# Variants of a minibinder against a GNAT family N-acetyltransferase

Our target is a GNAT family N-acetyltransferase from the Terrabacteria group.

Target sequence: MQYPMFLSKRLTIRPFELDDAPRVQELAGDKEVAKTTTIIPHPYPDDWAEEWITSTHTAMDKGDSFHFAMVNEQNMLIGCIYLFINKKHNKGELGYWLGKSYWGKGYCTEAGQVIITYAFEELQLNRIYADAFTKNPASSKVMQKLGLKYEGTFKQSCLYWGVYEDTVVYGLTRSDYNKSK

Starting binder sequence: GKEKEAREALAYFAVEFEKLNIALKKGLESIDELEKKLKKIYGIYYREKKKIFGPPATLPSKDEFGKSPLEIEYISTFDAFYDKFYALVSKALQ

The two are predicted to dock like this:
């Protein structure tokens, strides 16, 4: 690598490794985590985490997406923060999921600040955006704390677990990021 | 070919999801028990998808760029079975 690793106050933010698979299986297999995280298949398939981790490496090699494990001070993997890249439009979609016992402690905001800096300064993106179900206000609070601005609500835009969910979108441009430095 | 394999796999999933839907409607199994069965169905689905269409170019995502019409149909058909099951689950929990 070429794959970056970052340090924050409480976290090591690094690529996933195959040895993470049992922990990923455990965390992503939690129904409460998957409930608001559309990229997690639910129920989480047996032995899926190894294939998923391998796919993250392939995607990072191509520059199509970047997935990082969040590892705490006790050397425990606690979640994931990621960017899906749209190369044509030079923008990234920010997403994250965190094991339920680690919610409400500021970890996604802490990791998000690091990843946003990476996205604008190293990847030279022009825009970062994120969406969430409107029923998940905790995710929107993370976006707000990261400096993303409300852009719109899309009514019934996502069919998930048999429900047409409303989604909210927040975004940040390079120009706005540079003003806040 | 790929079309025959995809349609045979979808036929299998249609049968398995109908079994889940019947068991749910009749109260024969708990939602937890049915989700354990669905977990196995999902495992088969991902293995067959990889066999038929190759490893994914990227992680599962919200977009469908780079997928053939056959793969898009395969994914959307399976998603329809899945979404129907969870609509029944949601109704049962009311």
């Amino acid at each position: 690598m070429q794959y970056p690793m970052f340090l924050s106050k409480r976290l090591t933010i690094r690529p996933f490794e195959l040895d993470d698979a049992p922990r990923v299986q455990e965390l992503a297999g939690d129904k409460e985590v998957a409930k608001t995280t559309t990229i997690i298949p639910h129920p989480y398939p047996d032995d899926w985490a190894e294939e998923w981790i391998t796919s993250t490496h392939t995607a990072m090699d191509k520059g199509d997406s970047f997935h990082f494990a969040m590892v705490n001070e006790q050397n425990m993997l606690i979640g994931c923060i990621y960017l899906f890249i749209n190369k044509k439009h030079n923008k990234g979609e920010l997403g994250y999921w965190l094991g339920k016992s680690y919610w409400g402690k500021g970890y996604c905001t802490e990791a998000g600040q690091v990843i946003i800096t990476y996205a604008f300064e190293e990847l030279q993106l022009n825009r970062i955006y994120a969406d969430a179900f409107t029923k998940n206000p905790a995710s929107s609070k993370v976006m707000q704390k990261l400096g993303l601005k409300y852009e719109g609500t899309f009514k019934q835009s996502c069919l998930y677990w048999g429900v047409y969910e409303d989604t909210v979108v927040y975004g940040l441009t390079r120009s706005d990021y540079n003003k806040s430095k | 070919g790929k079309e025959k394999e995809a349609r045979e796999a979808l036929a299998y999933f249609a049968v398995e999801f109908e079994k889940l839907n019947i068991a749910l409607k009749k109260g024969l199994e708990s939602i937890d028990e049915l989700e354990k069965k669905l977990k196995k169905i999902y495992g088969i689905y991902y293995r067959e998808k990889k066999k038929i269409f190759g490893p994914p170019a990227t992680l599962p995502s919200k977009d469908e760029f780079g997928k053939s019409p056959l793969e898009i149909e395969y994914i959307s058909t399976f998603d329809a079975f899945y979404d129907k099951f969870y609509a029944l689950v949601s109704k049962a929990l009311q």

The structures and binding outcomes here are all predictions, with no experimental measurement behind them.

(1) We begin with D83N, in the binder's fourth helix, which is predicted to be helpful. The aspartate simply rests against target L159. Asparagine keeps that contact, adds one with target G162, and hydrogen-bonds to the target backbone at W161 and G162. The likely reason is that an amide can donate hydrogen bonds, which a carboxylate cannot. This mutant becomes the reference, the best design so far, on which we build and against which we compare.

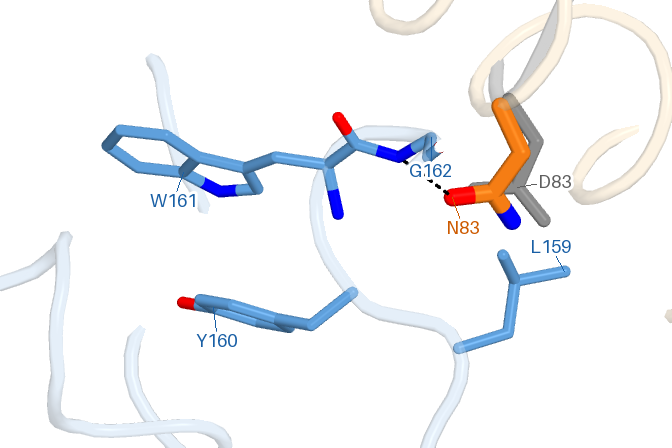
Binder mutation D83N beside target L159, Y160, W161 and G162, with the old side chain gray, the new one orange and target residues blue. In every panel, a dashed line is a polar contact in that particular model; the description keeps to bonds found in a majority of the models.

(2) Next door, Y82R gives a large predicted loss. The tyrosine lies against target H42 and W161, hydrogen-bonding to the backbone of the first and also to the second. With arginine, the binder cannot be placed reliably, so we have no new contacts to inspect. Presumably a flexible, charged chain is a poor substitute for a ring among these aromatic neighbors. We keep Y82.

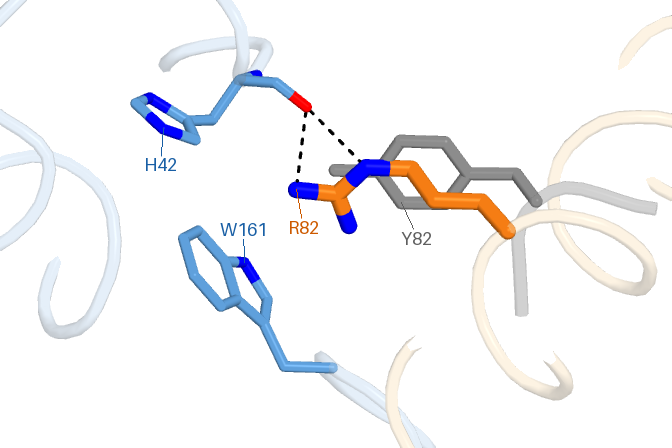
Binder mutation Y82R with target H42 and W161.

(3) Moving to the second helix, K39Y is predicted to be strongly deleterious. The lysine runs along target P43 and Y44 and forms a salt bridge with target D46. Tyrosine removes the charge and adds a rigid ring, and the model finds no dependable binding arrangement. Either change could be responsible, and the reference stands.

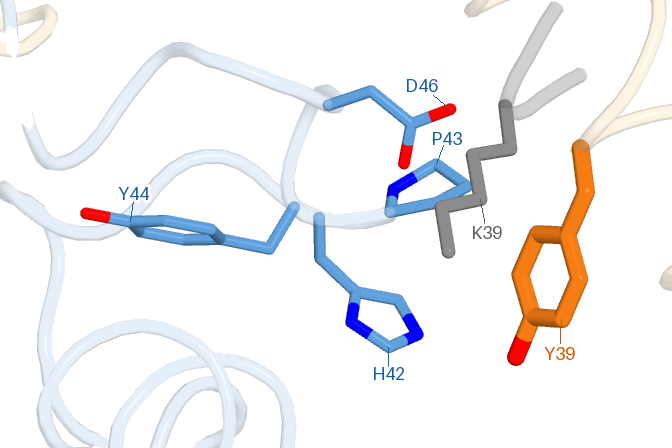
Binder mutation K39Y near target H42, P43, Y44 and D46.

(4) Now take E35L in the second helix together with Y86S in the fourth. Predicted binding is sharply reduced. In the reference, binder E35 makes a salt bridge with target K31 and a hydrogen bond to target H42, while binder Y86 leans on target W161. Leucine cannot make those polar bonds, and serine offers little packing surface. The mutant's placement is uncertain, and we cannot divide the blame. Neither mutation is kept.

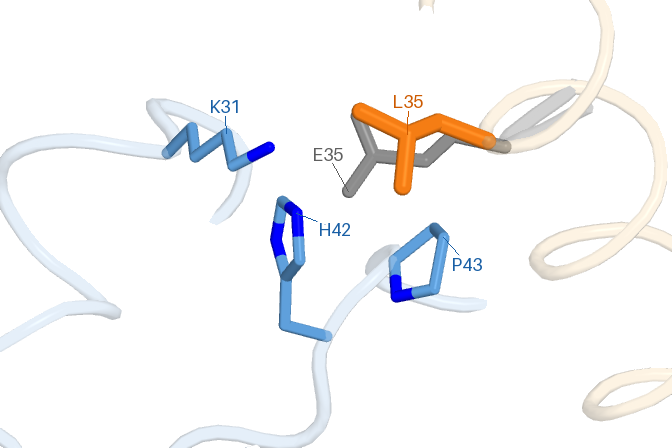
Binder mutation E35L, with the mutant laid onto the reference's pose, beside target K31, H42 and P43.

(5) Back at binder position 39, K39Q is predicted to be neutral. Glutamine still lies along target P43 and Y44, and trades the salt bridge for hydrogen bonds to target D46 and the backbone of Y44. So the charge appears dispensable. Set beside tyrosine, this suggests that the site suits a slender, flexible chain with a polar tip. The reference retains lysine.

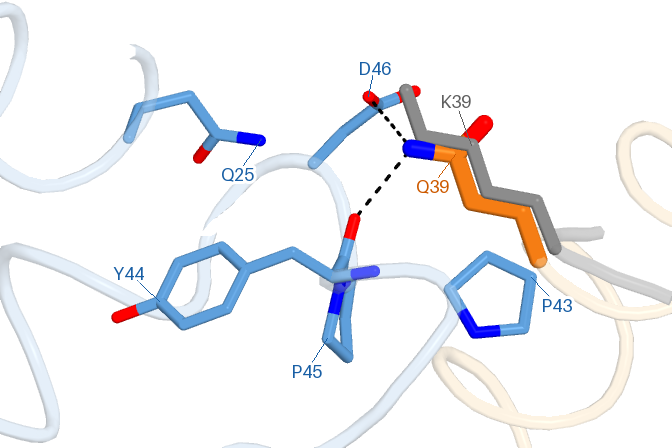
Binder mutation K39Q among target Q25, P43, Y44, P45 and D46.

(6) One turn along the second helix, Y42V brings a large predicted gain. The tyrosine contacts target P41, H42 and P45, whereas valine touches only P45. Meanwhile, binder R47 picks up a hydrogen bond to the backbone of target D46. One reading is that the ring crowds this target loop, and a smaller side chain lets the helix settle. Y42V joins D83N in the reference.

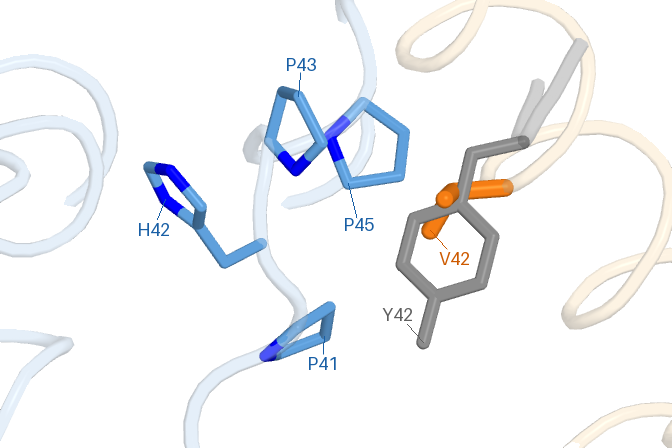
Binder mutation Y42V facing target P41, H42, P43 and P45.

(7) On the same helix face, L38Y is computed to be highly unfavorable. The leucine makes a nonpolar contact with target P43. With tyrosine, no trustworthy complex emerges, so we can only infer that a longer, hydroxyl-bearing ring fits poorly against that proline. Leucine stays.

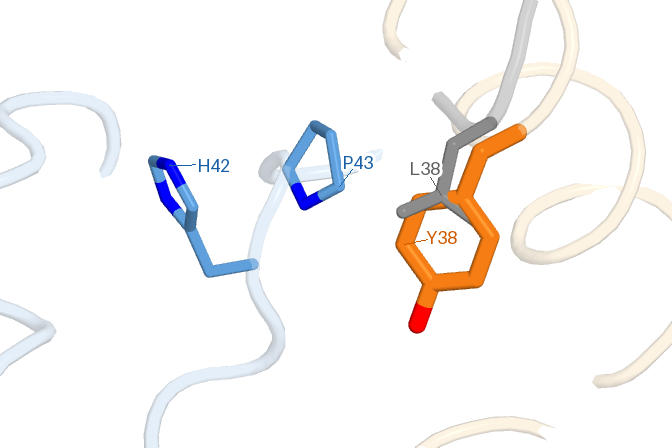
Binder mutation L38Y next to target H42 and P43.

(8) With P60V, in the loop after the binder's third helix, predicted binding is unchanged. Proline sits against target F84, while valine only grazes target A59, S65 and F84. Exchanging one small nonpolar residue for the other seems to matter little, and the reference remains as it is.

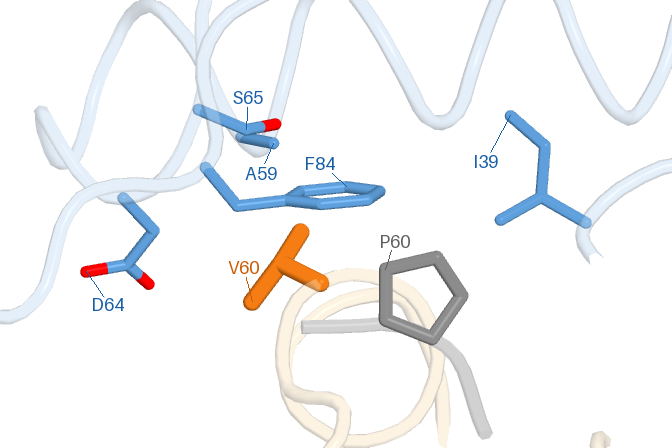
Binder mutation P60V with target I39, A59, D64, S65 and F84.

(9) In the same loop, K62Y is predicted to be harmless. The lysine forms salt bridges with target E93 and D131, and tyrosine makes no lasting contact with the target. The contacts do not explain why this costs nothing, although salt bridges often barely repay the cost of shedding water. We continue with lysine.

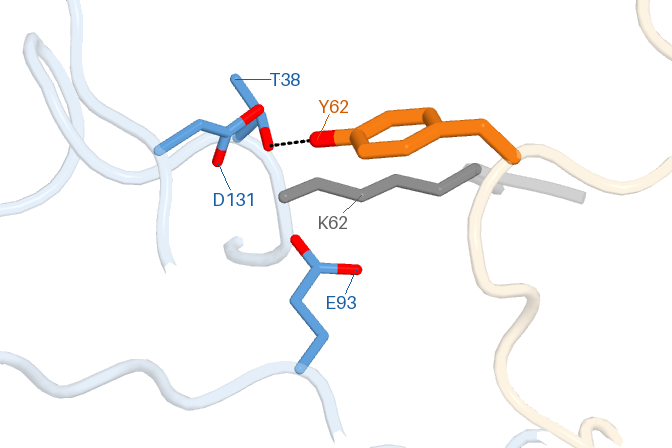
Binder mutation K62Y near target T38, E93 and D131.

(10) Here we pair K50L in the second helix with S90N in the fourth, and predicted binding is improved. Binder position 50 gives up a salt bridge with target E51 to pack against target W48 and S55, a plausible setting for leucine. At binder position 90, serine has no stable partner, but the longer asparagine hydrogen-bonds to the backbone of target W161. Binder P55 and F65 also gain contacts with target T58 and K88, respectively. Either mutation or both could account for the gain, and both enter the reference.

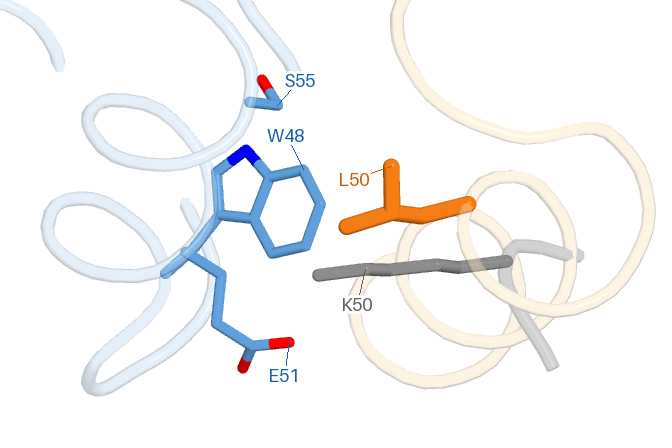
Binder mutation K50L beside target W48, E51 and S55.

(11) Returning to the fourth helix, N83V is predicted to be harmful. Valine still touches target L159, but loses the packing against target G162 and the backbone hydrogen bonds at W161 and G162. That resembles the original aspartate, and supports the idea that the amide's hydrogen bonds are what count here. We keep asparagine.

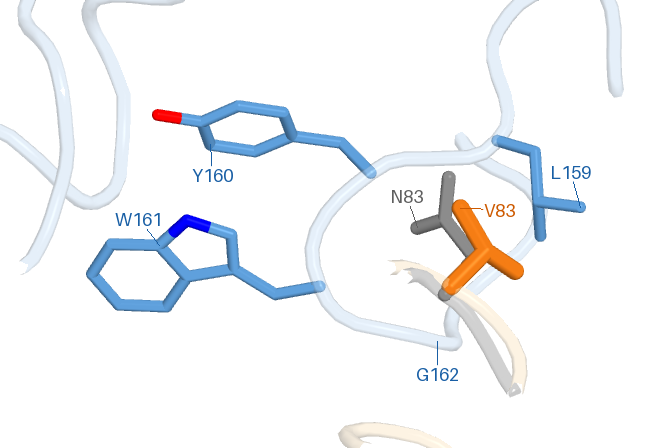
Binder mutation N83V with target L159, Y160, W161 and G162.

(12) Back in the binder loop, P60G is computed to be favorable. In the current reference, proline has no persistent target contact, and glycine merely brushes target I39 and F84. The larger changes are nearby: binder T58 gains packing against target W48 and a hydrogen bond to target S55, and binder L59 meets target W52. Binder R47 loses its packing against target E51. Glycine may allow a backbone shape that both proline and valine resist, helping the third helix sit down. This mutant is our new reference.

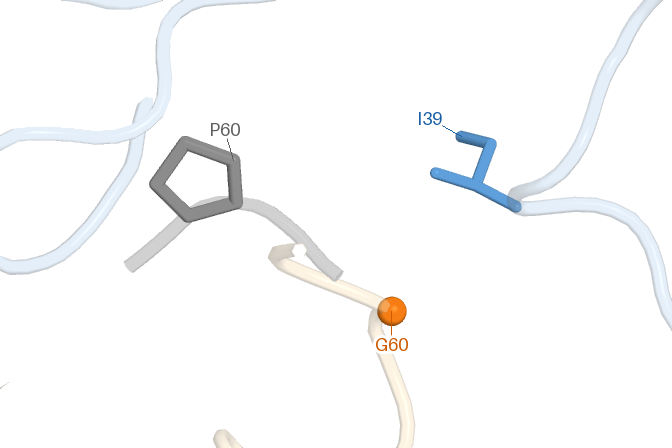
Binder mutation P60G near target I39, with the old binder laid onto the new pose.

(13) Combining R47W in the second helix with D63A in the loop gives a predicted loss. The arginine hydrogen-bonds to the backbone of target D46, lies against target W48 and pairs with target E51. Tryptophan offers only packing, against target D47 and W48, while alanine drops the aspartate's hydrogen bond to target N86. Packing also shifts around target H42, P45 and S55. Lost polar bonds at either position could explain the result, and neither mutation goes forward.

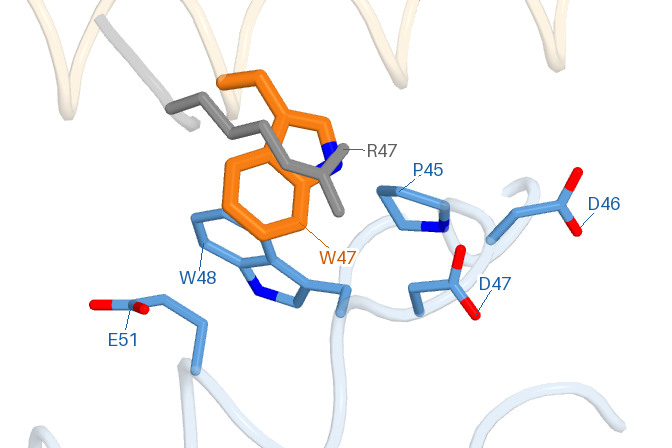
Binder mutation R47W among target P45, D46, D47, W48 and E51.

(14) The pair R47K and F65E, again in the second helix and the loop, is predicted to be deleterious. Lysine preserves the charge and the contact with target W48, but not arginine's bonds to target D46 and E51. The phenylalanine rests on target N86 and K88, whereas glutamate only skims target K88 and H89. Binder P55 and T58 lose contacts too. Arginine's branched, hydrogen-bonding tip may matter, but no mutant tests it alone. The reference holds.

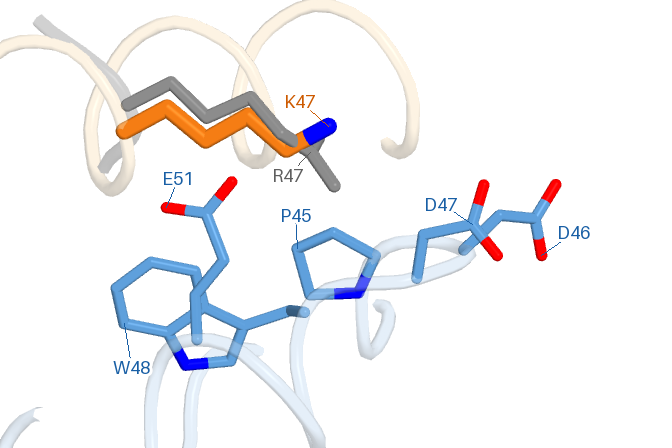
Binder mutation R47K among target P45, D46, D47, W48 and E51.

(15) With G43Y, in the second helix, predicted binding is greatly reduced. Glycine scarcely meets target P45. Tyrosine presses against target P45 and D46, and binder T58 gains a contact with target D64. However, binder R47 loses its hydrogen bond to the target backbone, and binder K39 and P55 lose their packing against target P45 and S55, respectively. The ring probably wedges the helix out of position, and glycine stays.

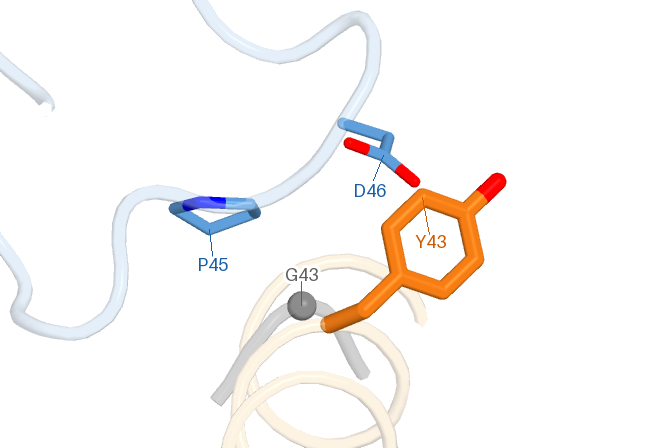
Binder mutation G43Y facing target P45 and D46.

The best design overall is mutant 12, carrying Y42V, K50L, P60G, D83N and S90N. It shows a large predicted gain over the start, and its interface is modelled with confidence.

Final binder sequence: GKEKEAREALAYFAVEFEKLNIALKKGLESIDELEKKLKKIVGIYYREKLKIFGPPATLGSKDEFGKSPLEIEYISTFDAFYNKFYALVNKALQ

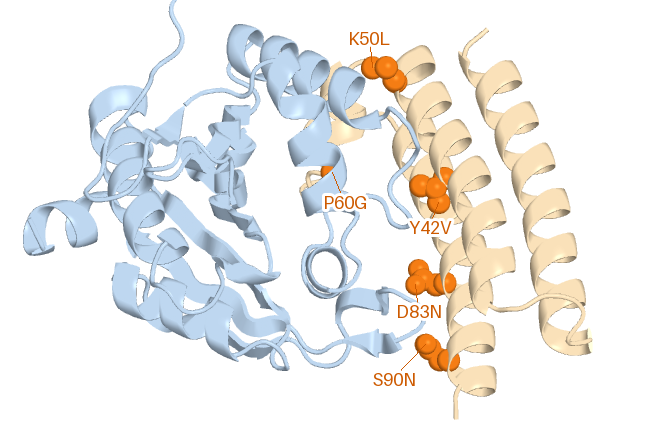
The whole final complex, with the target pale blue, the binder pale orange and the side chains that differ from the start as orange spheres.

So what does this target want? Along the target loop from P41 to D46, the predictions favor a helix with modest side chains: leucine at binder position 38, lysine or glutamine at 39, valine at 42 and glycine at 43. Tyrosine is best avoided at all four, even where it adds contacts. Nearby, binder Y46, R47, L50 and T58 gather around target W48, and binder L59 reaches target W52, apparently helped by a flexible glycine at 60.

Around target W161, the predictions favor tyrosine over arginine at binder position 82, and at 83 an amide that bonds to the target backbone, in preference to aspartate or valine. Evidence from paired mutations alone also supports the binder's charged E35, R47 and D63, nonpolar L50, aromatic F65 and Y86, and amide-bearing N90. The salt bridges at binder positions 39 and 62 appear replaceable, so fit and well-placed hydrogen bonds look like better guides to predicted binding than charge pairing alone.